# Fitting a minibinder to ribosomal protein uS8

The surface this binder covers on uS8, a protein of the bacterial small ribosomal subunit, is mostly strands and loops, with hydrophobic side chains set among lysines and an arginine.

Target sequence: MYTDPIADYLTRIRNANSAGHRVVEIPSSNLKKDMTKILFDQGYILSYKFEDNSVQGTIKIALKYDKLTKEPVIKRLKRVSTPGLRKYVGKDELPRVLNGLGIAIVSTSHGVMTSKQAKLESVGGEVLCYVY

Starting binder, 94 residues: QLNFYEYGEEGFGPEFPQPRPIIEDLRETIEAARRELAENGPNPALEEVLREMERLLQELYDAIRNGASPEVVDALLDEALALMERELNIVKAQ

The predicted pose of the binder on its target:
């Protein structure tokens, strides 16, 4: 049985946005925490907090909506590298999402970061997802 | 006076580390609700939520100004998110 905790993370966010929820709670992990910080730093979520309310802990995300259109700020979340088919790229193969209008989140030896930052640090890694 | 960023850096406890983005979103939601009512006429459900959001915004400002604990501010922020969800659902239901 394959489990994909990152696919679950992205699905929980996607479902919460479609339902019009302002908060989504997700089981915590260090990788998910790092991805959440990137989403916040890149302006895709309103805020977040990490709760130590269980052995695993919980990530609580405040979701962001356009005040005029009432649509989610996150338009799409695409899982890229999966347990069934990993996607690794070298520093010269780092993806650009919508010509820079979106981001790719990459797991590298220097940490979890955007594809843009990975290029600046001259590292490749595993492409986890695209966000736009 | 407490700076909205005094709870500042990530990693302090279970509370939202930066209350300002949620507070700003609440203020903007209040303004959007006011505009909706002005342009599209009376909506009692929206009017009720608007009054609750306005009261909560004032309560948030007072709590921060008076140096309330991070736990107290965090509970008010959670309430703000709940009210904004109600506003969103009311506006989308039209």
């Amino acid at each position: 049985m394959y489990t994909d905790p990152i696919a679950d993370y992205l699905t929980r966010i996607r479902n919460a946005n479609s339902a019009g929820h302002r908060v989504v709670e997700i089981p915590s992990s260090n990788l998910k925490k790092d991805m959440t910080k990137i989403l916040f730093d890149q302006g895709y979520i309103l805020s977040y907090k990490f709760e130590d309310n269980s052995v695993q802990g919980t990530i609580k995300i405040a979701l962001k909506y356009d005040k005029l259109t009432k649509e989610p700020v996150i338009k799409r979340l695409k899982r890229v590298s999966t347990p069934g088919l990993r996607k690794y790229v070298g520093k010269d193969e780092l993806p650009r999402v919508l010509n820079g209008l979106g981001i790719a989140i990459v797991s590298t030896s220097h940490g979890v970061m955007t594809s843009k930052q990975a290029k600046l640090e001259s590292v490749g890694g595993e492409v986890l997802c695209y966000v736009y | 006076q407490l700076n909205f960023y005094e709870y500042g850096e990530e990693g302090f406890g279970p509370e939202f580390p930066q209350p300002r983005p949620i507070i700003e979103d609440l203020r903007e939601t209040i303004e959007a609700a006011r505009r909706e009512l002005a342009e599209n006429g009376p909506n009692p459900a929206l009017e009720e939520v608007l009054r609750e959001m306005e009261r909560l915004l004032q309560e948030l400002y007072d709590a921060i100004r008076n140096g309330a604990s991070p736990e107290v501010v965090d509970a008010l922020l959670d309430e703000a998110l709940a009210l904004m969800e109600r506003e969103l659902n009311i506006v989308k239901a039209q």

Binding was never measured: every structure and outcome here is a computed prediction. Each design makes replacements in the parent, the best binder so far. Residues belong to the binder unless marked as the target's.

## The helices and the target's charged face

Design 1. P21 rests on target L46, D25 forms salt bridges with target R22 and K67, and E87 pairs with target K70. Is P21A/D25E/E87Y predicted to weaken the interaction?

Result: Yes, the modelled interaction weakens, so the starting binder stays the parent. E25 keeps its bridges and E28 gains one to target K67, but A21 and Y87 only graze their partners. Those losses probably outweigh the gain.

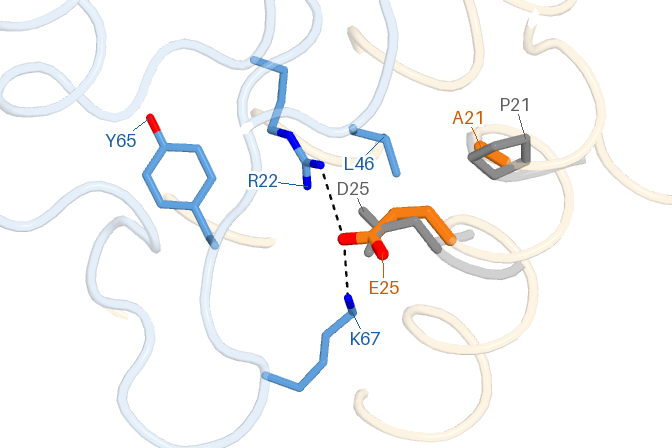
D25E and P21A, old side chains gray and new ones orange, with target R22, L46, Y65 and K67 in blue. Dashes in these pictures mark polar contacts in a single prediction; the discussion ignores those that don't recur across predictions.

Design 2. Loop residue G13 has no lasting contact, P21 meets target L46, and L88 lies against target G20, Y65 and K70. Would G13D/P21I/L88N make predicted binding worse or better?

Result: Far worse, with no reliable placement of the binder. Polar asparagine may suit the leucine's niche poorly, though its effect is not isolated.

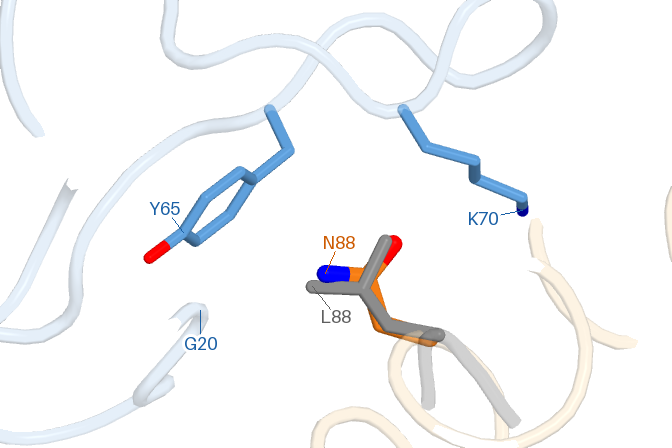
L88N with target G20, Y65 and K70.

Design 3. In helix 3, L81 sits on target R22, V23 and A62, while E85 hydrogen-bonds to target H21 and the R22 backbone. True or false: L81I/E85S changes predicted binding very little.

Result: False; computed binding deteriorates sharply. Both new residues retain only target R22, and P21 and L88 lose contacts too. Serine is probably too short for those hydrogen bonds, and isoleucine's shape may fit less well.

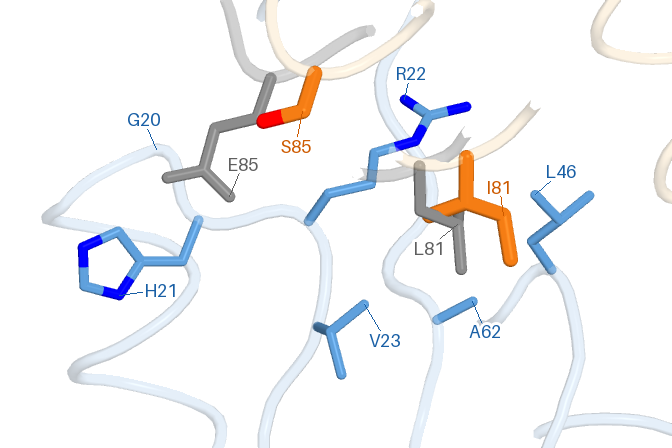
L81I and E85S with target H21, R22, V23 and A62.

Design 4. E28 touches target K67, D74 pairs with target K49, and K92 grazes target K70. What happens when the binder carries E28M/D74L/K92N?

Result: Predicted binding deteriorates greatly, and no dependable complex emerges. Removing acids beside lysines plausibly costs electrostatic attraction.

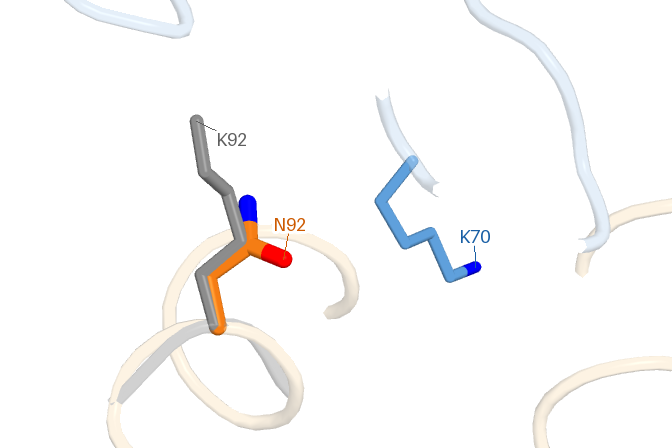
K92N, overlaid on the parent's pose, with target K70.

## The binder's loop and the helix contacts

Design 5. Loop residues P14 and E15 skim target K49, and I22 contacts target L46 and S47. Following P14E/E15A/I22M, how does the binder compare with the parent?

Result: It is predicted to bind comparably, and the parent stays. M22 keeps the same partners. E14 hydrogen-bonds to the backbone of target D52 but approaches its negative charge, and P17 gains target Y48 while P21 loses target L46. These changes may cancel.

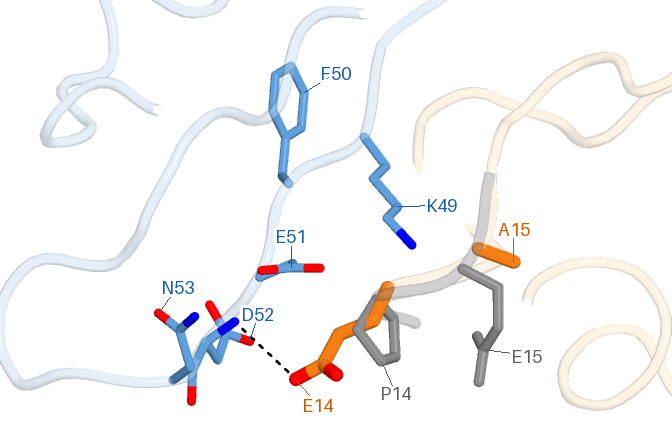
P14E and E15A with target K49, F50, E51 and D52.

Design 6. E28 meets target K67, A32 brushes target K67 and K70, and E85 bonds to target H21 and R22. Is predicted binding preserved, improved or reduced following E28N/A32S/E85D?

Result: Greatly reduced, leaving the binder's position uncertain. Aspartate keeps glutamate's charge but may lack the reach for its hydrogen bonds.

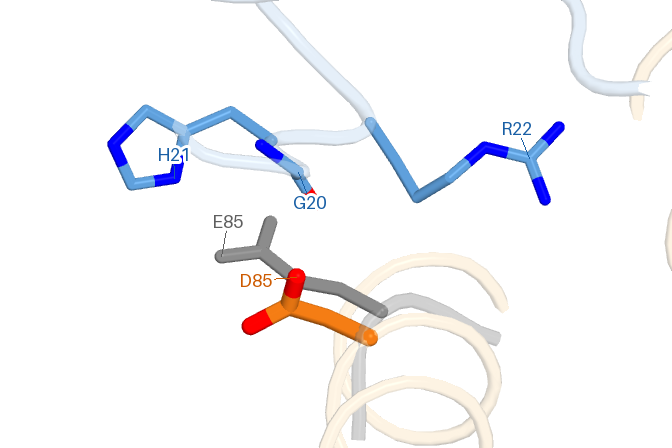
E85D, overlaid on the parent's pose, with target G20, H21 and R22.

Design 7. P14 lightly touches target K49 and F50, T29 grazes target K67, and E85 holds target H21 and R22. Does P14N/T29E/E85W weaken the modelled interaction?

Result: Yes, severely, and no convincing arrangement appears. Bulky tryptophan cannot accept hydrogen bonds as a carboxylate does, which may contribute.

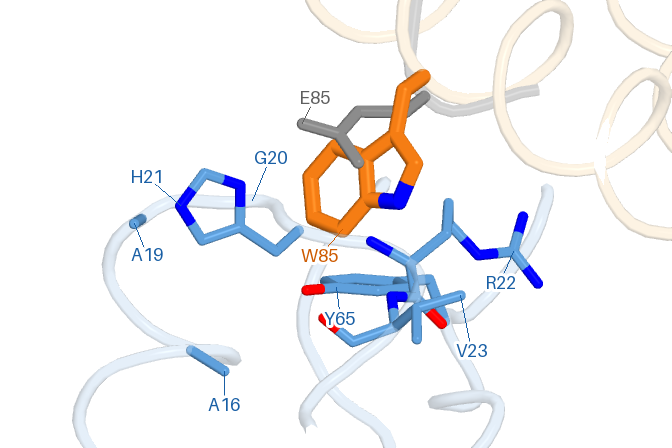
E85W, overlaid on the parent's pose, with target G20, H21, R22 and Y65.

Design 8. F16 skims target K49, while I22 rests against target L46 and S47. Would F16Q/I22V make predicted binding worse or better?

Result: Much worse, with no trustworthy complex. Both replacements remove hydrophobic bulk, which might support either the interface or the binder's own fold.

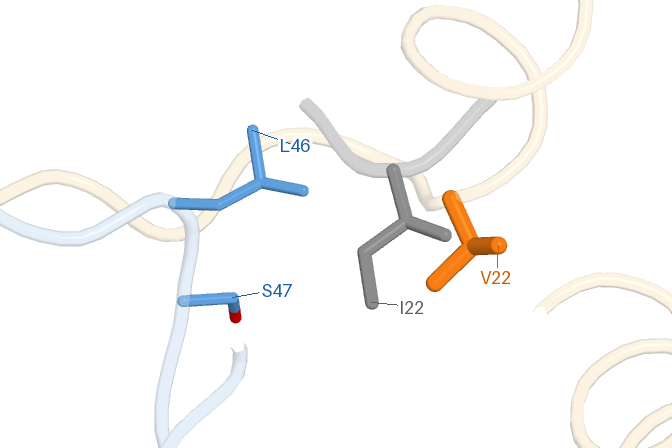
I22V, overlaid on the parent's pose, with target L46 and S47.

Design 9. F16 has only slight contact with target K49, and E85 bonds to target H21 and R22. True or false: F16M/E85D changes predicted binding very little.

Result: False; modelled binding falls steeply and the placement is unresolved. The shortened acid is again a suspect, but F16M could also matter.

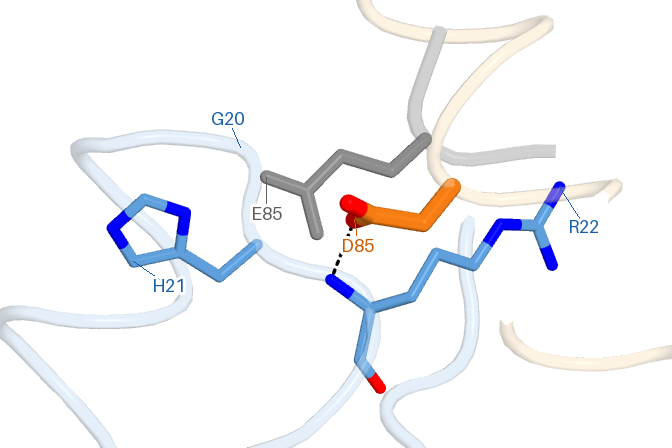
E85D with target G20, H21 and R22.

Design 10. P14 and F16 brush target K49, and E28 lies against target K67. What happens when the binder carries P14G/F16M/E28K?

Result: Binding is expected to deteriorate greatly, and the binder finds no clear position. Glycine may loosen the loop, while K28 could repel target K67.

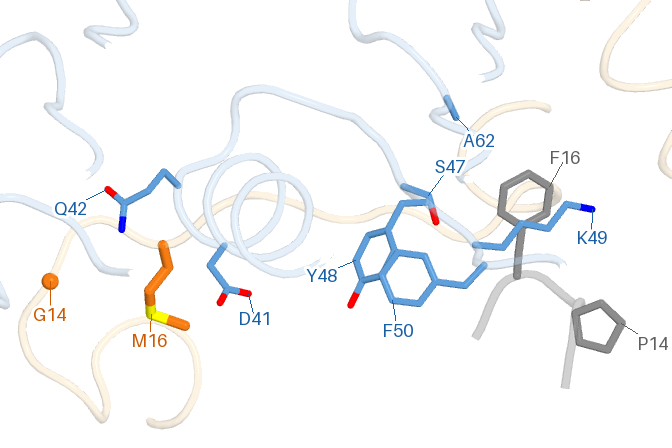
F16M and P14G, overlaid on the parent's pose, with target Y48, K49 and F50.

Design 11. P21, E28 and E87 contact target L46, K67 and K70, respectively. Following P21R/E28S/E87F, how does the binder compare with the parent?

Result: It is predicted to bind far worse, with no reliable geometry. Adding arginine while removing acids probably suits this positive surface badly.

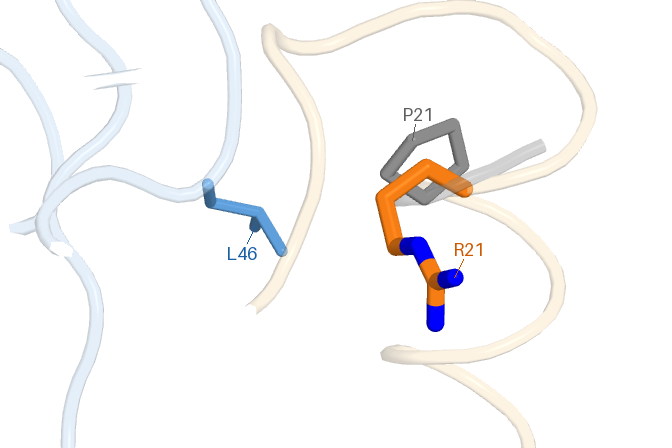
P21R, overlaid on the parent's pose, with target L46.

Design 12. E28 touches target K67, L81 covers target R22, V23 and A62, and M84 leans on target R22. Is predicted binding preserved, improved or reduced following E28K/L81F/M84L?

Result: Greatly reduced, without a credible complex. Phenylalanine may crowd the leucine's site, and the charge reversal may add repulsion. The starting binder is still the parent.

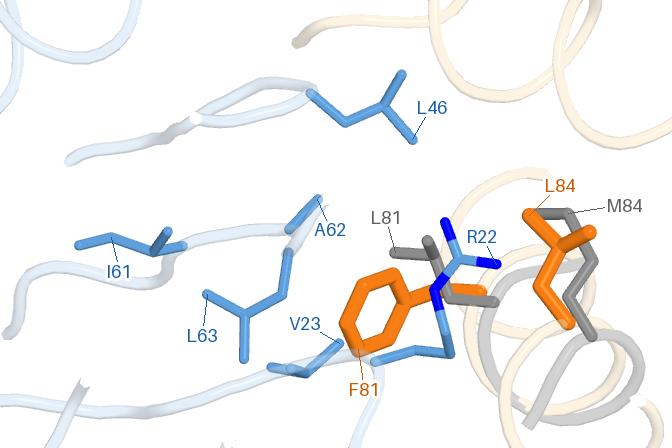
L81F and M84L, overlaid on the parent's pose, with target R22, V23 and A62.

## The target's strands and neighbouring loops

Design 13. P17 grazes target Y48 and K49, D25 bridges to target R22 and K67, and A32 skims target K67 and K70. Does P17M/D25E/A32H weaken the modelled interaction?

Result: No, the predicted interaction tightens, and this becomes the parent. M17 spreads over target S47, Y48, K49, K60 and A62. H32 meets target K70 as V91 leaves it, and E25 bridges only to target R22. Nearby, P14 gains a backbone hydrogen bond with target F50, and Q18 settles against target Y48. A better seated loop is a plausible reason, though no replacement is tested alone.

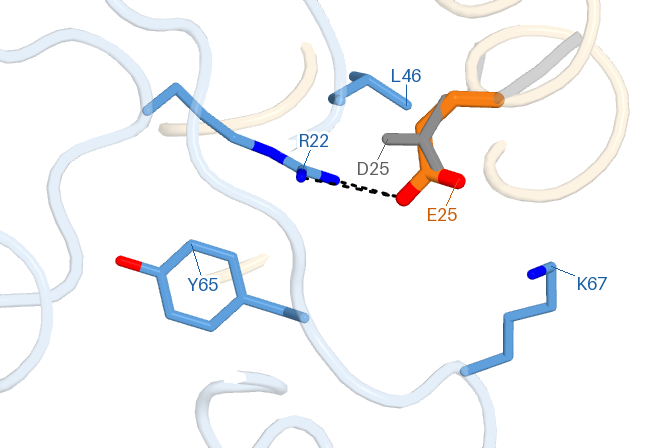
D25E with target R22, L46, Y65 and K67.

Design 14. Q18 touches target F40 and hydrogen-bonds to target S47 and Y48. H32 meets target K70, and E85 bonds to target H21 and R22. Would Q18G/H32R/E85D make predicted binding worse or better?

Result: Far worse, with no dependable placement. Glycine has no side chain to bond with, arginine may repel the target lysine, and aspartate may fall short.

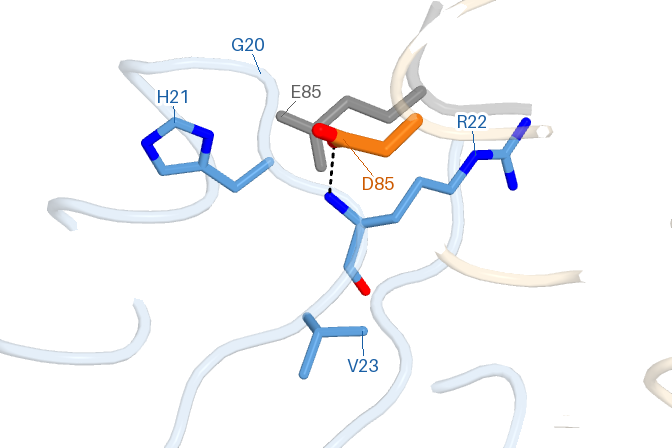
E85D with target G20, H21, R22 and V23.

Design 15. Q18 bonds to target S47 and Y48, P21 rests on target F40 and L46, and D74 pairs with target K49. True or false: Q18W/P21L/D74W changes predicted binding very little.

Result: False; computed binding deteriorates greatly and the complex is uncertain. Large rings probably cannot stand in for those polar contacts.

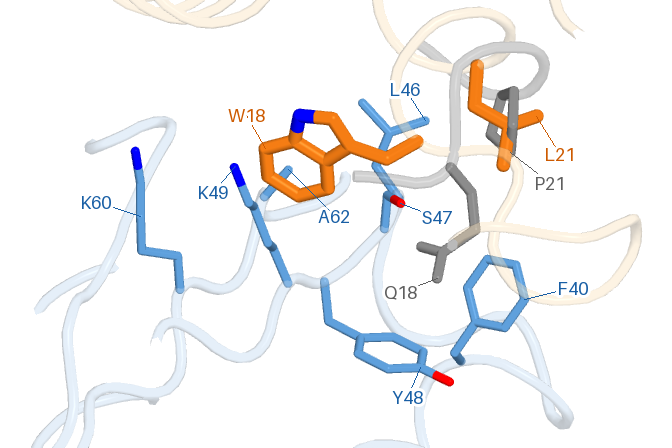
Q18W and P21L with target F40, L46, S47 and Y48.

Design 16. F16 brushes target Y48 and K49, while M17 lies across the target's strands, from S47 to K49 and at K60 and A62. What happens when the binder carries F16I/M17W?

Result: Predicted binding improves, and both replacements carry forward. I16 remains peripheral, while W17 keeps methionine's partners and adds target V23 and I61. The broad ring may cover this patch more fully, although I16 could contribute.

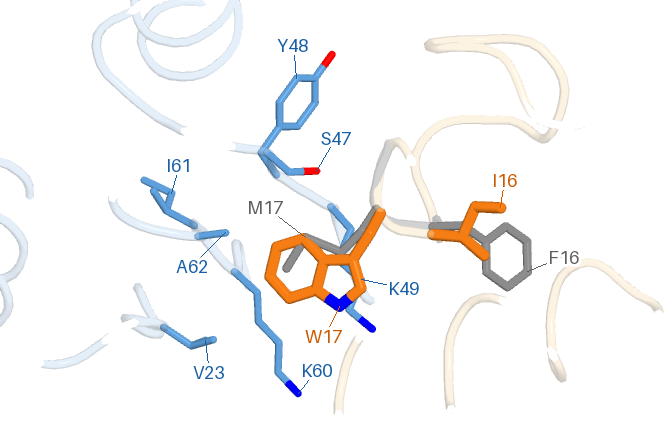
M17W and F16I with target V23, S47, Y48, K49, K60, I61 and A62.

Design 17. F12 has no persistent contact, E15 skims target K49 and F50, and N89 in helix 3 grazes target A19 and G20. Following F12Q/E15D/N89H, how does the binder compare with the parent?

Result: It is predicted to bind better and becomes the parent. H89 lies against target G20 and hydrogen-bonds to the backbone of target A19 and G20. Q12 and D15 add no contacts, so these bonds offer a likely, though not isolated, explanation.

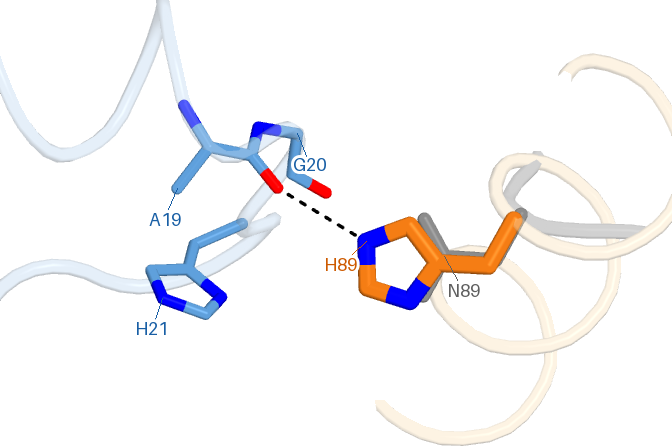
N89H with target A19, G20 and H21.

## The whole interface

The best design overall carries F12Q/E15D/F16I/P17W/D25E/A32H/N89H. Its interface is confidently modelled, and it is predicted to bind far better than the starting binder.

Final sequence: QLNFYEYGEEGQGPDIWQPRPIIEELRETIEHARRELAENGPNPALEEVLREMERLLQELYDAIRNGASPEVVDALLDEALALMERELHIVKAQ

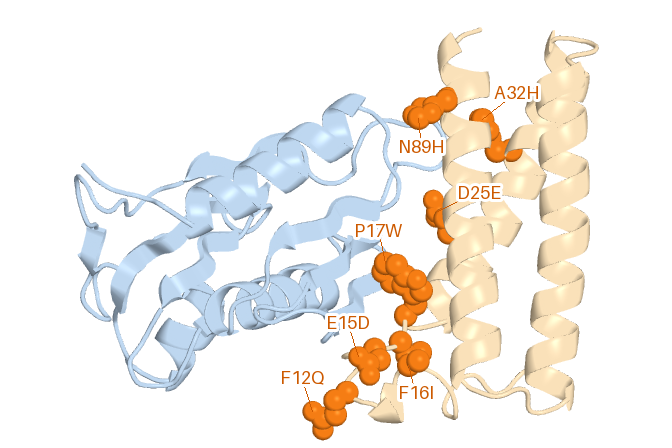
The final complex, with the target pale blue, the binder pale orange and side chains that differ from the start as orange spheres.

What does uS8 want from a binder? Because replacements always come in groups here, each preference is an inference. On the target's strands, the predictions favor a large hydrophobic side chain at binder position 17, beside the hydrogen-bonding Q18. They also favor keeping P21 and I22 on target L46, with methionine apparently tolerated at 22, and leucines at 81 and 88.

Along target residues 19 to 22, they favor hydrogen-bonding side chains with enough reach: glutamate at binder position 85 and histidine at 89. Acids at binder positions 25, 28, 74, 78 and 87 complement target R22, K67, K49 and K70.

The predictions argue against shortening or otherwise replacing E85, putting positive charge at 28, trading salt bridges for bulky hydrophobic groups, and reshaping L81.